The target was an L,D-TPase catalytic domain-containing protein from Micrococcales.

Target sequence: MEPEPPAVLARGSGGEAVWALQEQLNATGYWCGAPDGGFGHLTQQAVWAAQKAHGLVRDAVVGPGTRAALETGYRPAPAYGGDHVEVHLASQLLLVVRGGATTMTLNTSTGNGEPYEFEDGIYDAHTPPGDFAVWLTHSNGWRDGELGEMYRPMFYSGNYAVHGSESIPPYPASHGCARVSVAAMEMIWAQGLMSMGSRVVVV

Starting minibinder sequence: RKKSRLNGIPAVSEEKLEELMEAAEELGLSPEDVEVKYMPDMTEEEFRRLLYSLGMSKEAIDELWEKYLELAER

Computed backbone of the complex, before any changes:
Amino acid sequence: MEPEPPAVLARGSGGEAVWALQEQLNATGYWCGAPDGGFGHLTQQAVWAAQKAHGLVRDAVVGPGTRAALETGYRPAPAYGGDHVEVHLASQLLLVVRGGATTMTLNTSTGNGEPYEFEDGIYDAHTPPGDFAVWLTHSNGWRDGELGEMYRPMFYSGNYAVHGSESIPPYPASHGCARVSVAAMEMIWAQGLMSMGSRVVVV
Amino acid sequence: RKKSRLNGIPAVSEEKLEELMEAAEELGLSPEDVEVKYMPDMTEEEFRRLLYSLGMSKEAIDELWEKYLELAER
């Protein structure tokens, strides 16, 4: 007789098992905010980040495969040393890098490569790779409900920004900016993880 | 001086950027919420998208684009 397998955790799960998951996610850099024992939006974001980092199915369901991956303690390696932020297009991850080490791995969603209309033109939702620096910030950032939702953006190249959003799926879905959760953007501002002049690398 | 360009055109100096920000303020941009270090080289589309993201109207953006072109020319 085999022992019962650990519970599968997903959006809507709660209790001590979720609290332990949240501690494990944070301890391995997949930031989900303060543990509270409720599998909500931030826990979903962190599980997606972990699944992306391990090349797993991005279903935000913590089953045996995702649980085993989290137990490794793996963090994606940065492309560059020093202190900066990296947006990884292939994996759709945002890495906070300090001292050449990934300290946080966040779920992000960048340009989906599809055409979109703006004024009288049609443009591609491309997120250009490159090595950039924050040049403009907007500290009070729910400015344009008609154009979409940019929470407290930090622009690093022309109109391309890292910004908070209410919708950050595990795949590219923006017109070119890198979306993170509103809470992650609050944390970025509050902890100075990005600021004016911060290096942003898009690979 | 051989200054490598970082993300902007040298013709938009710090003084010209201040003029542009003053014009933007007159057209409705809330200056206390926005910090700008320099003006990178941008297409017209990038410029307009940026200002829409900051909450400016199409009419204000049209006016500010004309001001930008004027400043970049000087």

All structures and binding outcomes here were predicted by computer, not measured.

The first variant, p.Arg49Ser/p.Leu54Asp, ranked far worse than the starting design. In the binder's second helix, Arg49 had rested against target Phe118 and Asn159, and Leu54 against target Leu136 and His138. The variant could not be placed reliably on the target. Putting a charge beside a nonpolar leucine may have been costly, though the shortening at position 49 could also have contributed.

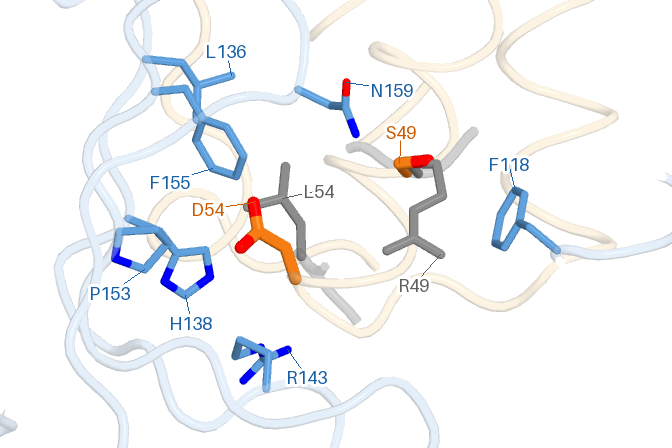
The p.Arg49Ser/p.Leu54Asp variant is overlaid on the earlier pose, with old side chains gray, new ones orange, and target residues including Phe118, Leu136 and His138 blue. Only one of the repeated predictions is pictured each time, with dashes for its possible hydrogen bonds; a bond that most other predictions lack is treated as absent in the text.

With p.Lys37Ser/p.Tyr52Asn, predicted affinity decreased sharply. Binder loop residue Lys37 had shared a backbone hydrogen bond with target Trp135 and touched target Met196, while helical Tyr52 had met target Phe118 and hydrogen-bonded to Glu119. Both replacements were smaller, but without a dependable model of the complex, neither could be singled out.

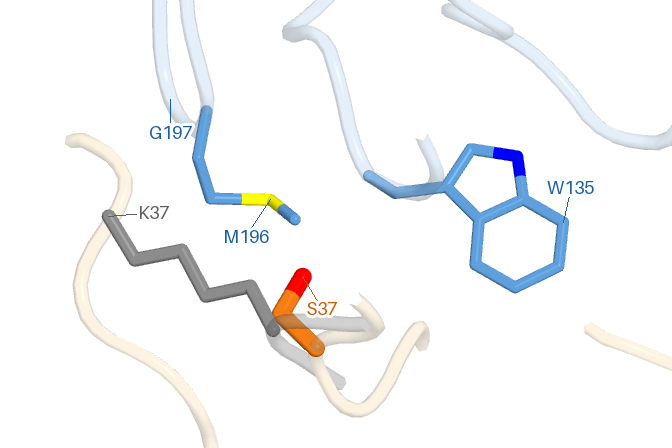
The p.Lys37Ser mutation is shown with target Trp135, Met196 and Gly197.

The calculation strongly disfavored p.Met42His and left the binding position uncertain. Met42, in a binder loop, had lain against target Trp135 and Gly158. A flexible, nonpolar chain probably followed the tryptophan surface better than a rigid, polar ring could.

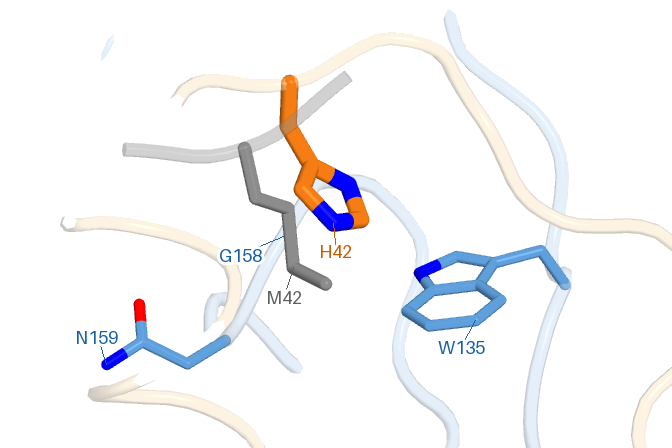
Target Trp135, Gly158 and Asn159 are drawn around p.Met42His.

Predicted binding was greatly reduced by p.Glu45Asp/p.Leu50Gln, and no trustworthy arrangement emerged. On the binder's second helix, Glu45 had touched target Tyr123, and Leu50 had sat against target Trp135 and Phe155. Burying an amide there without hydrogen-bond partners was a plausible penalty, although the shorter acid at position 45 was not tested alone.

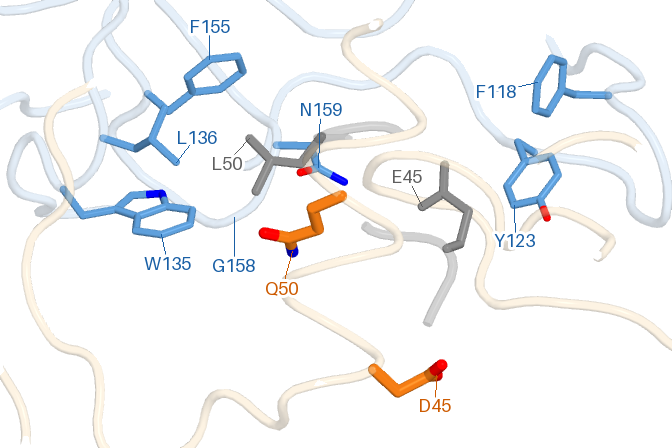
The p.Glu45Asp/p.Leu50Gln pair appears with target Tyr123, Trp135 and Phe155.

The p.Met42Val variant ranked much worse, with no reliable placement. Valine kept the position nonpolar, but it is short and branched and may not have spanned target Trp135 and Gly158 as methionine had. Hydrophobicity alone seemed insufficient.

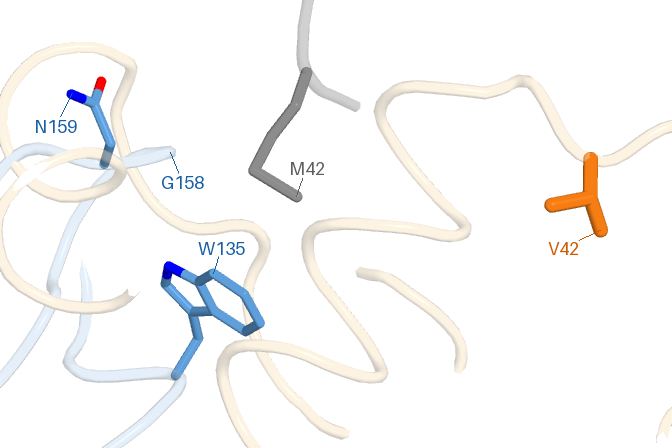
The p.Met42Val mutation is overlaid on the earlier pose beside target Trp135 and Gly158.

For p.Arg49Leu/p.Leu50Ile, predicted binding was essentially unchanged, and the starting design was retained. The binder shifted: position 49 lost steady contact with the target, while Ile50 kept target Trp135 but exchanged Phe155 for Gly158 and Asn159. Binder Val36, Tyr38 and Pro40 left target Trp135, while binder Asn7, Pro10 and Leu29 reached target Tyr160, Tyr123 and His138, respectively. The gains and losses may have offset each other.

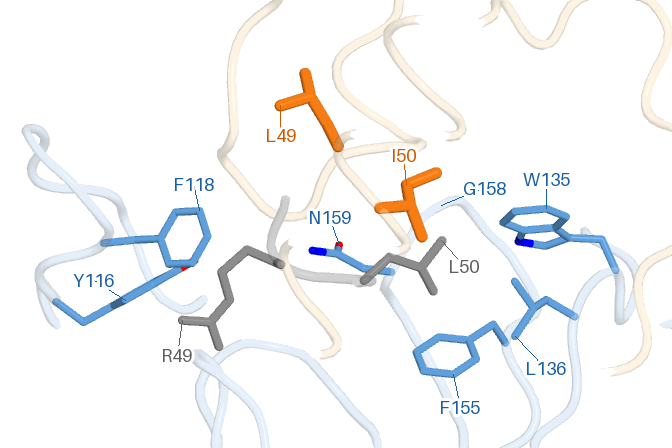
The p.Arg49Leu/p.Leu50Ile pair is shown with target Phe118, Trp135, Phe155 and Asn159.

Predicted affinity decreased steeply with p.Asp33Leu/p.Val34Tyr, which gave no convincing complex. Binder loop residue Asp33 had hydrogen-bonded to target Ser139 and Asn140, and strand residue Val34 had fitted against target Leu136 and His138. Either the lost polarity or the added bulk could have disturbed the neighboring backbone pairing between the chains.

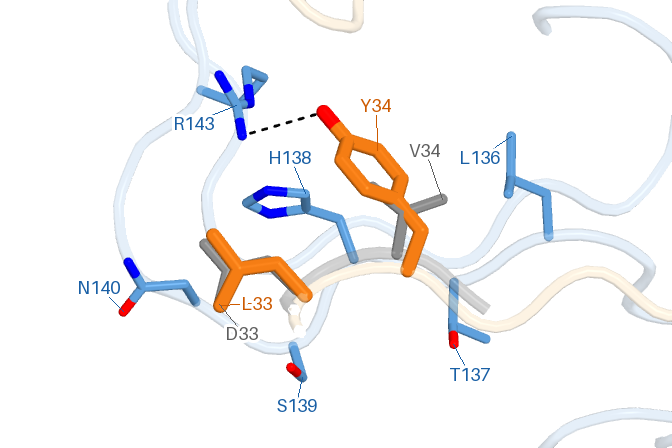
Target Leu136, His138, Ser139 and Asn140 accompany p.Asp33Leu/p.Val34Tyr.

The p.Glu46Asp/p.Leu50Met variant ranked worse. In the binder helix, Glu46 had leaned on target Asn159, whereas the shorter Asp46 only grazed Gly158 and Asn159. Binder Met50 kept target Trp135 and Phe155 and added Leu136 and Asn159. Touching more residues at one position did not guarantee a better prediction overall.

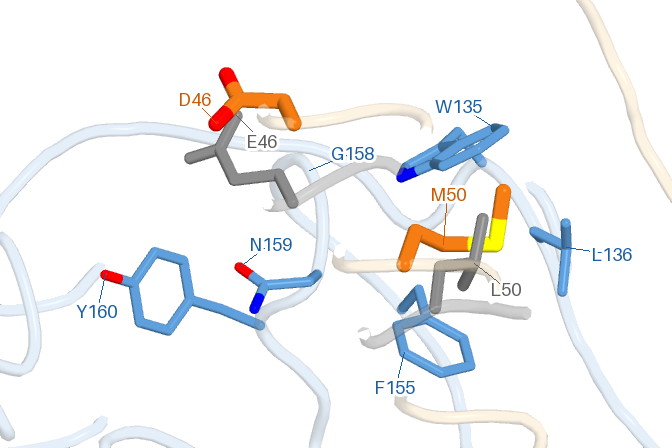
The p.Glu46Asp/p.Leu50Met pair appears beside target Trp135, Phe155 and Asn159.

With p.Met42Tyr, predicted binding was much reduced. The tyrosine still touched target Trp135 and Gly158, but binder Arg49 lost target Asn159, and binder Ser53 lost target Met150. Accommodating the large ring may have displaced the helix. Histidine, valine and tyrosine had all fallen well short, suggesting that methionine's reach and flexibility both mattered.

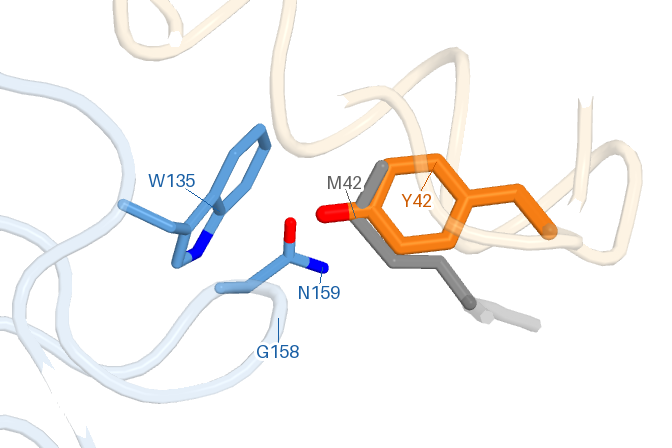
The p.Met42Tyr mutation is drawn with target Trp135, Gly158 and Asn159.

The p.Glu35Phe/p.Tyr52Asn variant was heavily disfavored by the calculation, and its placement was unresolved. Binder Glu35 had paired its strand backbone with target Thr137 and touched target Met196, while binder Tyr52 had engaged target Phe118 and Glu119. A bulky ring might have crowded the strand, but the paired mutations left the cause open.

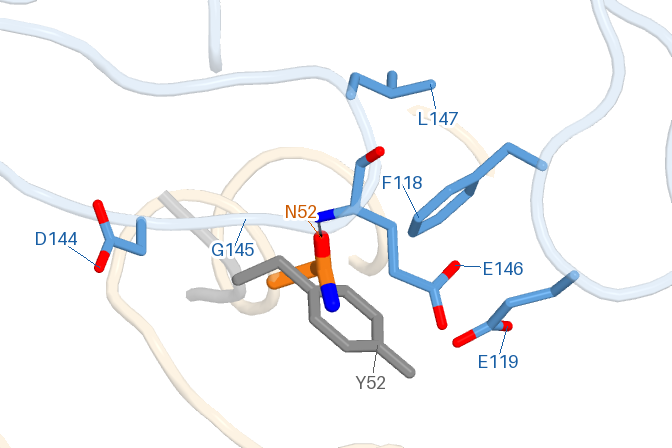
The p.Tyr52Asn mutation is shown near target Phe118, Glu119 and Glu146.

Introducing p.Val36Phe/p.Tyr52Trp decreased predicted affinity greatly. Binder strand residue Val36 had nestled against target Trp135 and Leu136, and binder Tyr52 against target Phe118 and Glu119. Both side chains grew, so crowding was plausible, though there was no dependable structure to confirm it.

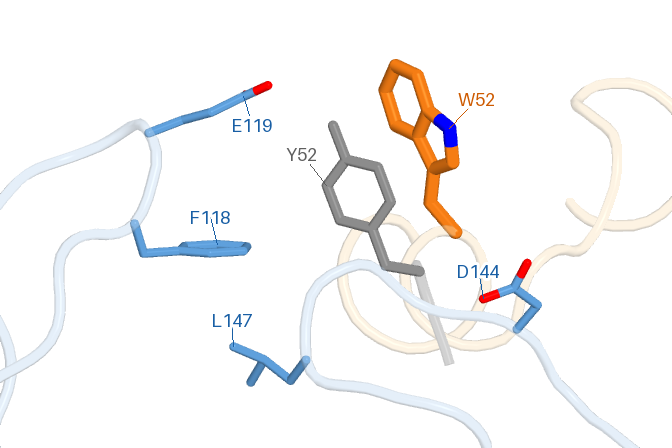
Target Phe118, Glu119 and Leu147 are drawn around p.Tyr52Trp.

The p.Glu35Pro variant ranked far worse and could not be positioned with confidence. Proline lacks a backbone amide hydrogen and restricts the chain's shape, so it probably disrupted the strand's hydrogen bonding to target Thr137. Even a backbone contact can depend on the choice of residue.

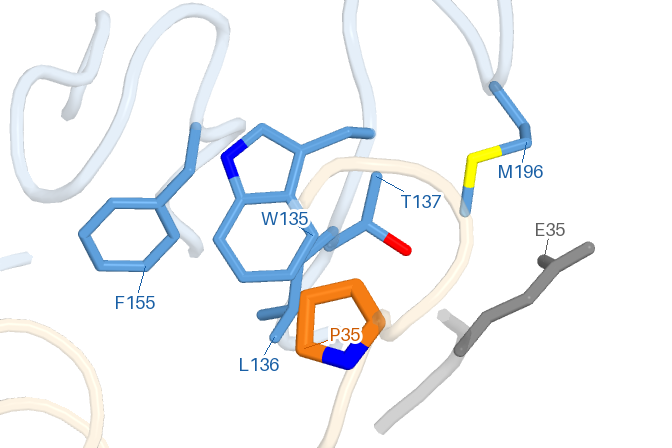
The p.Glu35Pro mutation is overlaid on the earlier pose near target Thr137 and Met196.

Predicted binding was reduced with p.Val36Ile/p.Glu45Lys. Binder Ile36 retained target Trp135 and Leu136, binder Lys45 retained target Tyr123, and binder Tyr52 gained target Glu146. These contacts did not explain the decline.

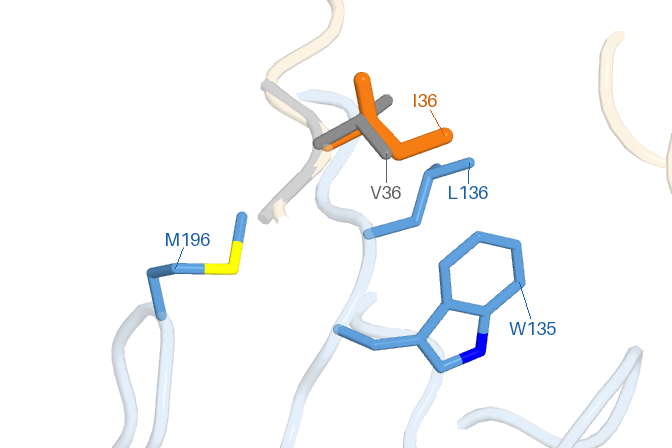
The p.Val36Ile mutation appears with target Trp135, Leu136 and Met196.

With p.Met39Leu/p.Tyr52Asn, predicted affinity increased, making this the best design so far. Binder loop residue Leu39 lay against target Trp135, as methionine had. Binder Asn52 kept target Phe118, gave up Glu119, and met Gly145 and Glu146, hydrogen-bonding to the latter's backbone. Elsewhere, binder Asp33 lost its hydrogen bond to target Asn140.

A short amide suits an exposed backbone, but neither mutation was isolated, so neither could take the credit. Asn52 had also appeared in two strongly disfavored variants, suggesting that its partners there, Ser37 and Phe35, had been the liabilities or that its effect depended on context.

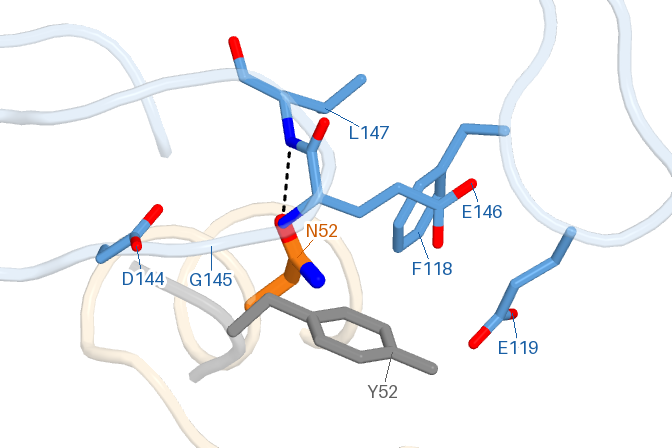
The p.Tyr52Asn mutation is drawn among target Phe118, Glu119, Gly145 and Glu146.

Added to that design, p.Arg49Leu improved predicted binding and was carried forward. In this background, binder Arg49 had touched target Phe118, Tyr123, Leu147 and Asn159, of which leucine kept Phe118 and Asn159. Binder Leu54 gained target Arg143, while binder Asn52 lost target Gly145. Leucine may have covered the phenylalanine without the cost of partly burying a charge. The same mutation had brought no gain alongside Ile50 in the starting design.

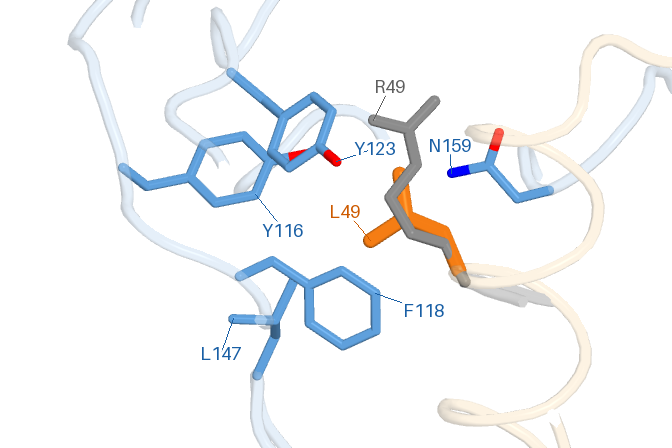
Target Phe118, Tyr123, Leu147 and Asn159 are shown around p.Arg49Leu.

Against the new best design so far, p.Arg48Met was strongly disfavored by the calculation. Binder Arg48 had formed a salt bridge from the helix to target Glu119. Neutral methionine could not replace that charge pairing, which may explain why no reliable complex was found.

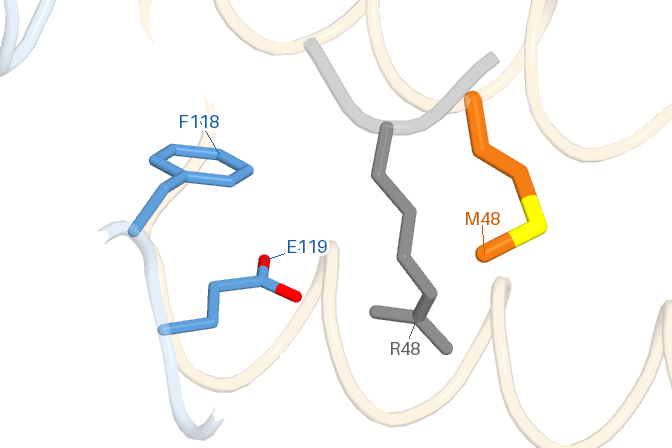
The p.Arg48Met mutation is overlaid on the earlier pose beside target Phe118 and Glu119.

The p.Glu45Lys mutation left predicted binding about the same and was not kept. Binder Lys45 still touched target Tyr123 and added a hydrogen bond to target Tyr160, while binder Arg48 gained target Phe118. Tolerance of this charge reversal suggested that Ile36 had caused the earlier decline of p.Val36Ile/p.Glu45Lys, although the backgrounds differed.

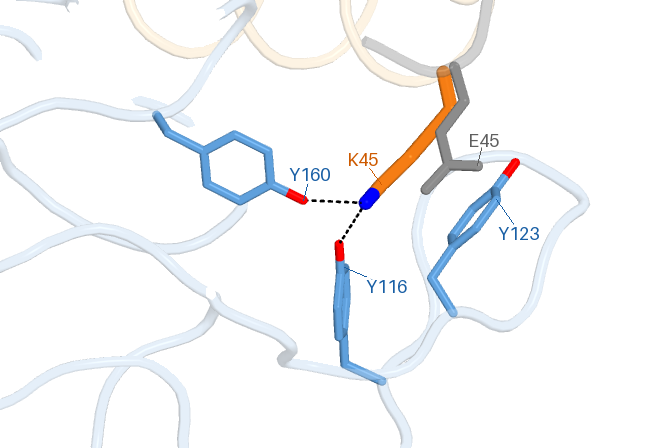
The p.Glu45Lys mutation appears with target Tyr116, Tyr123 and Tyr160.

The best design overall carried p.Met39Leu/p.Arg49Leu/p.Tyr52Asn. It ranked far better than the start, and its interface was predicted with confidence.

Final sequence: RKKSRLNGIPAVSEEKLEELMEAAEELGLSPEDVEVKYLPDMTEEEFRLLLNSLGMSKEAIDELWEKYLELAER

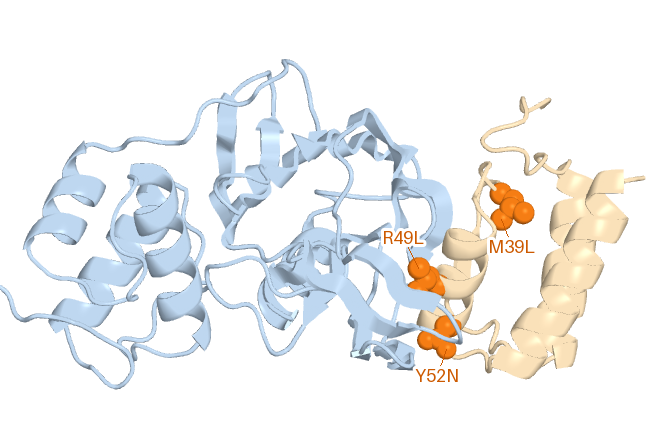
The final complex is shown with the target pale blue, the binder pale orange, and side chains that differ from the start as orange spheres.

The predictions favored a binder whose backbone at positions 33, 35 and 37 paired with target Ser139, Thr137 and Trp135, with compact valines at 34 and 36 against target Leu136. They favored a largely nonpolar cover over target Trp135, supplied by binder Val36, Tyr38, Leu39, Pro40, Leu50 and the flexible Met42. Along the binder helix, the preferred combination was a positive charge at 48 facing target Glu119, leucine at 49 against target Phe118, a small amide at 52 reaching the backbone of target Glu146, and leucines at 50 and 54 against target Phe155. Binder position 45 accepted either charge.

The calculation most clearly disfavored proline at binder position 35, a ring or short branched chain at 42, and neutral methionine at 48. Paired mutations also argued, less firmly, against enlarging binder residues 34 to 36 or placing polar side chains at 50 and 54.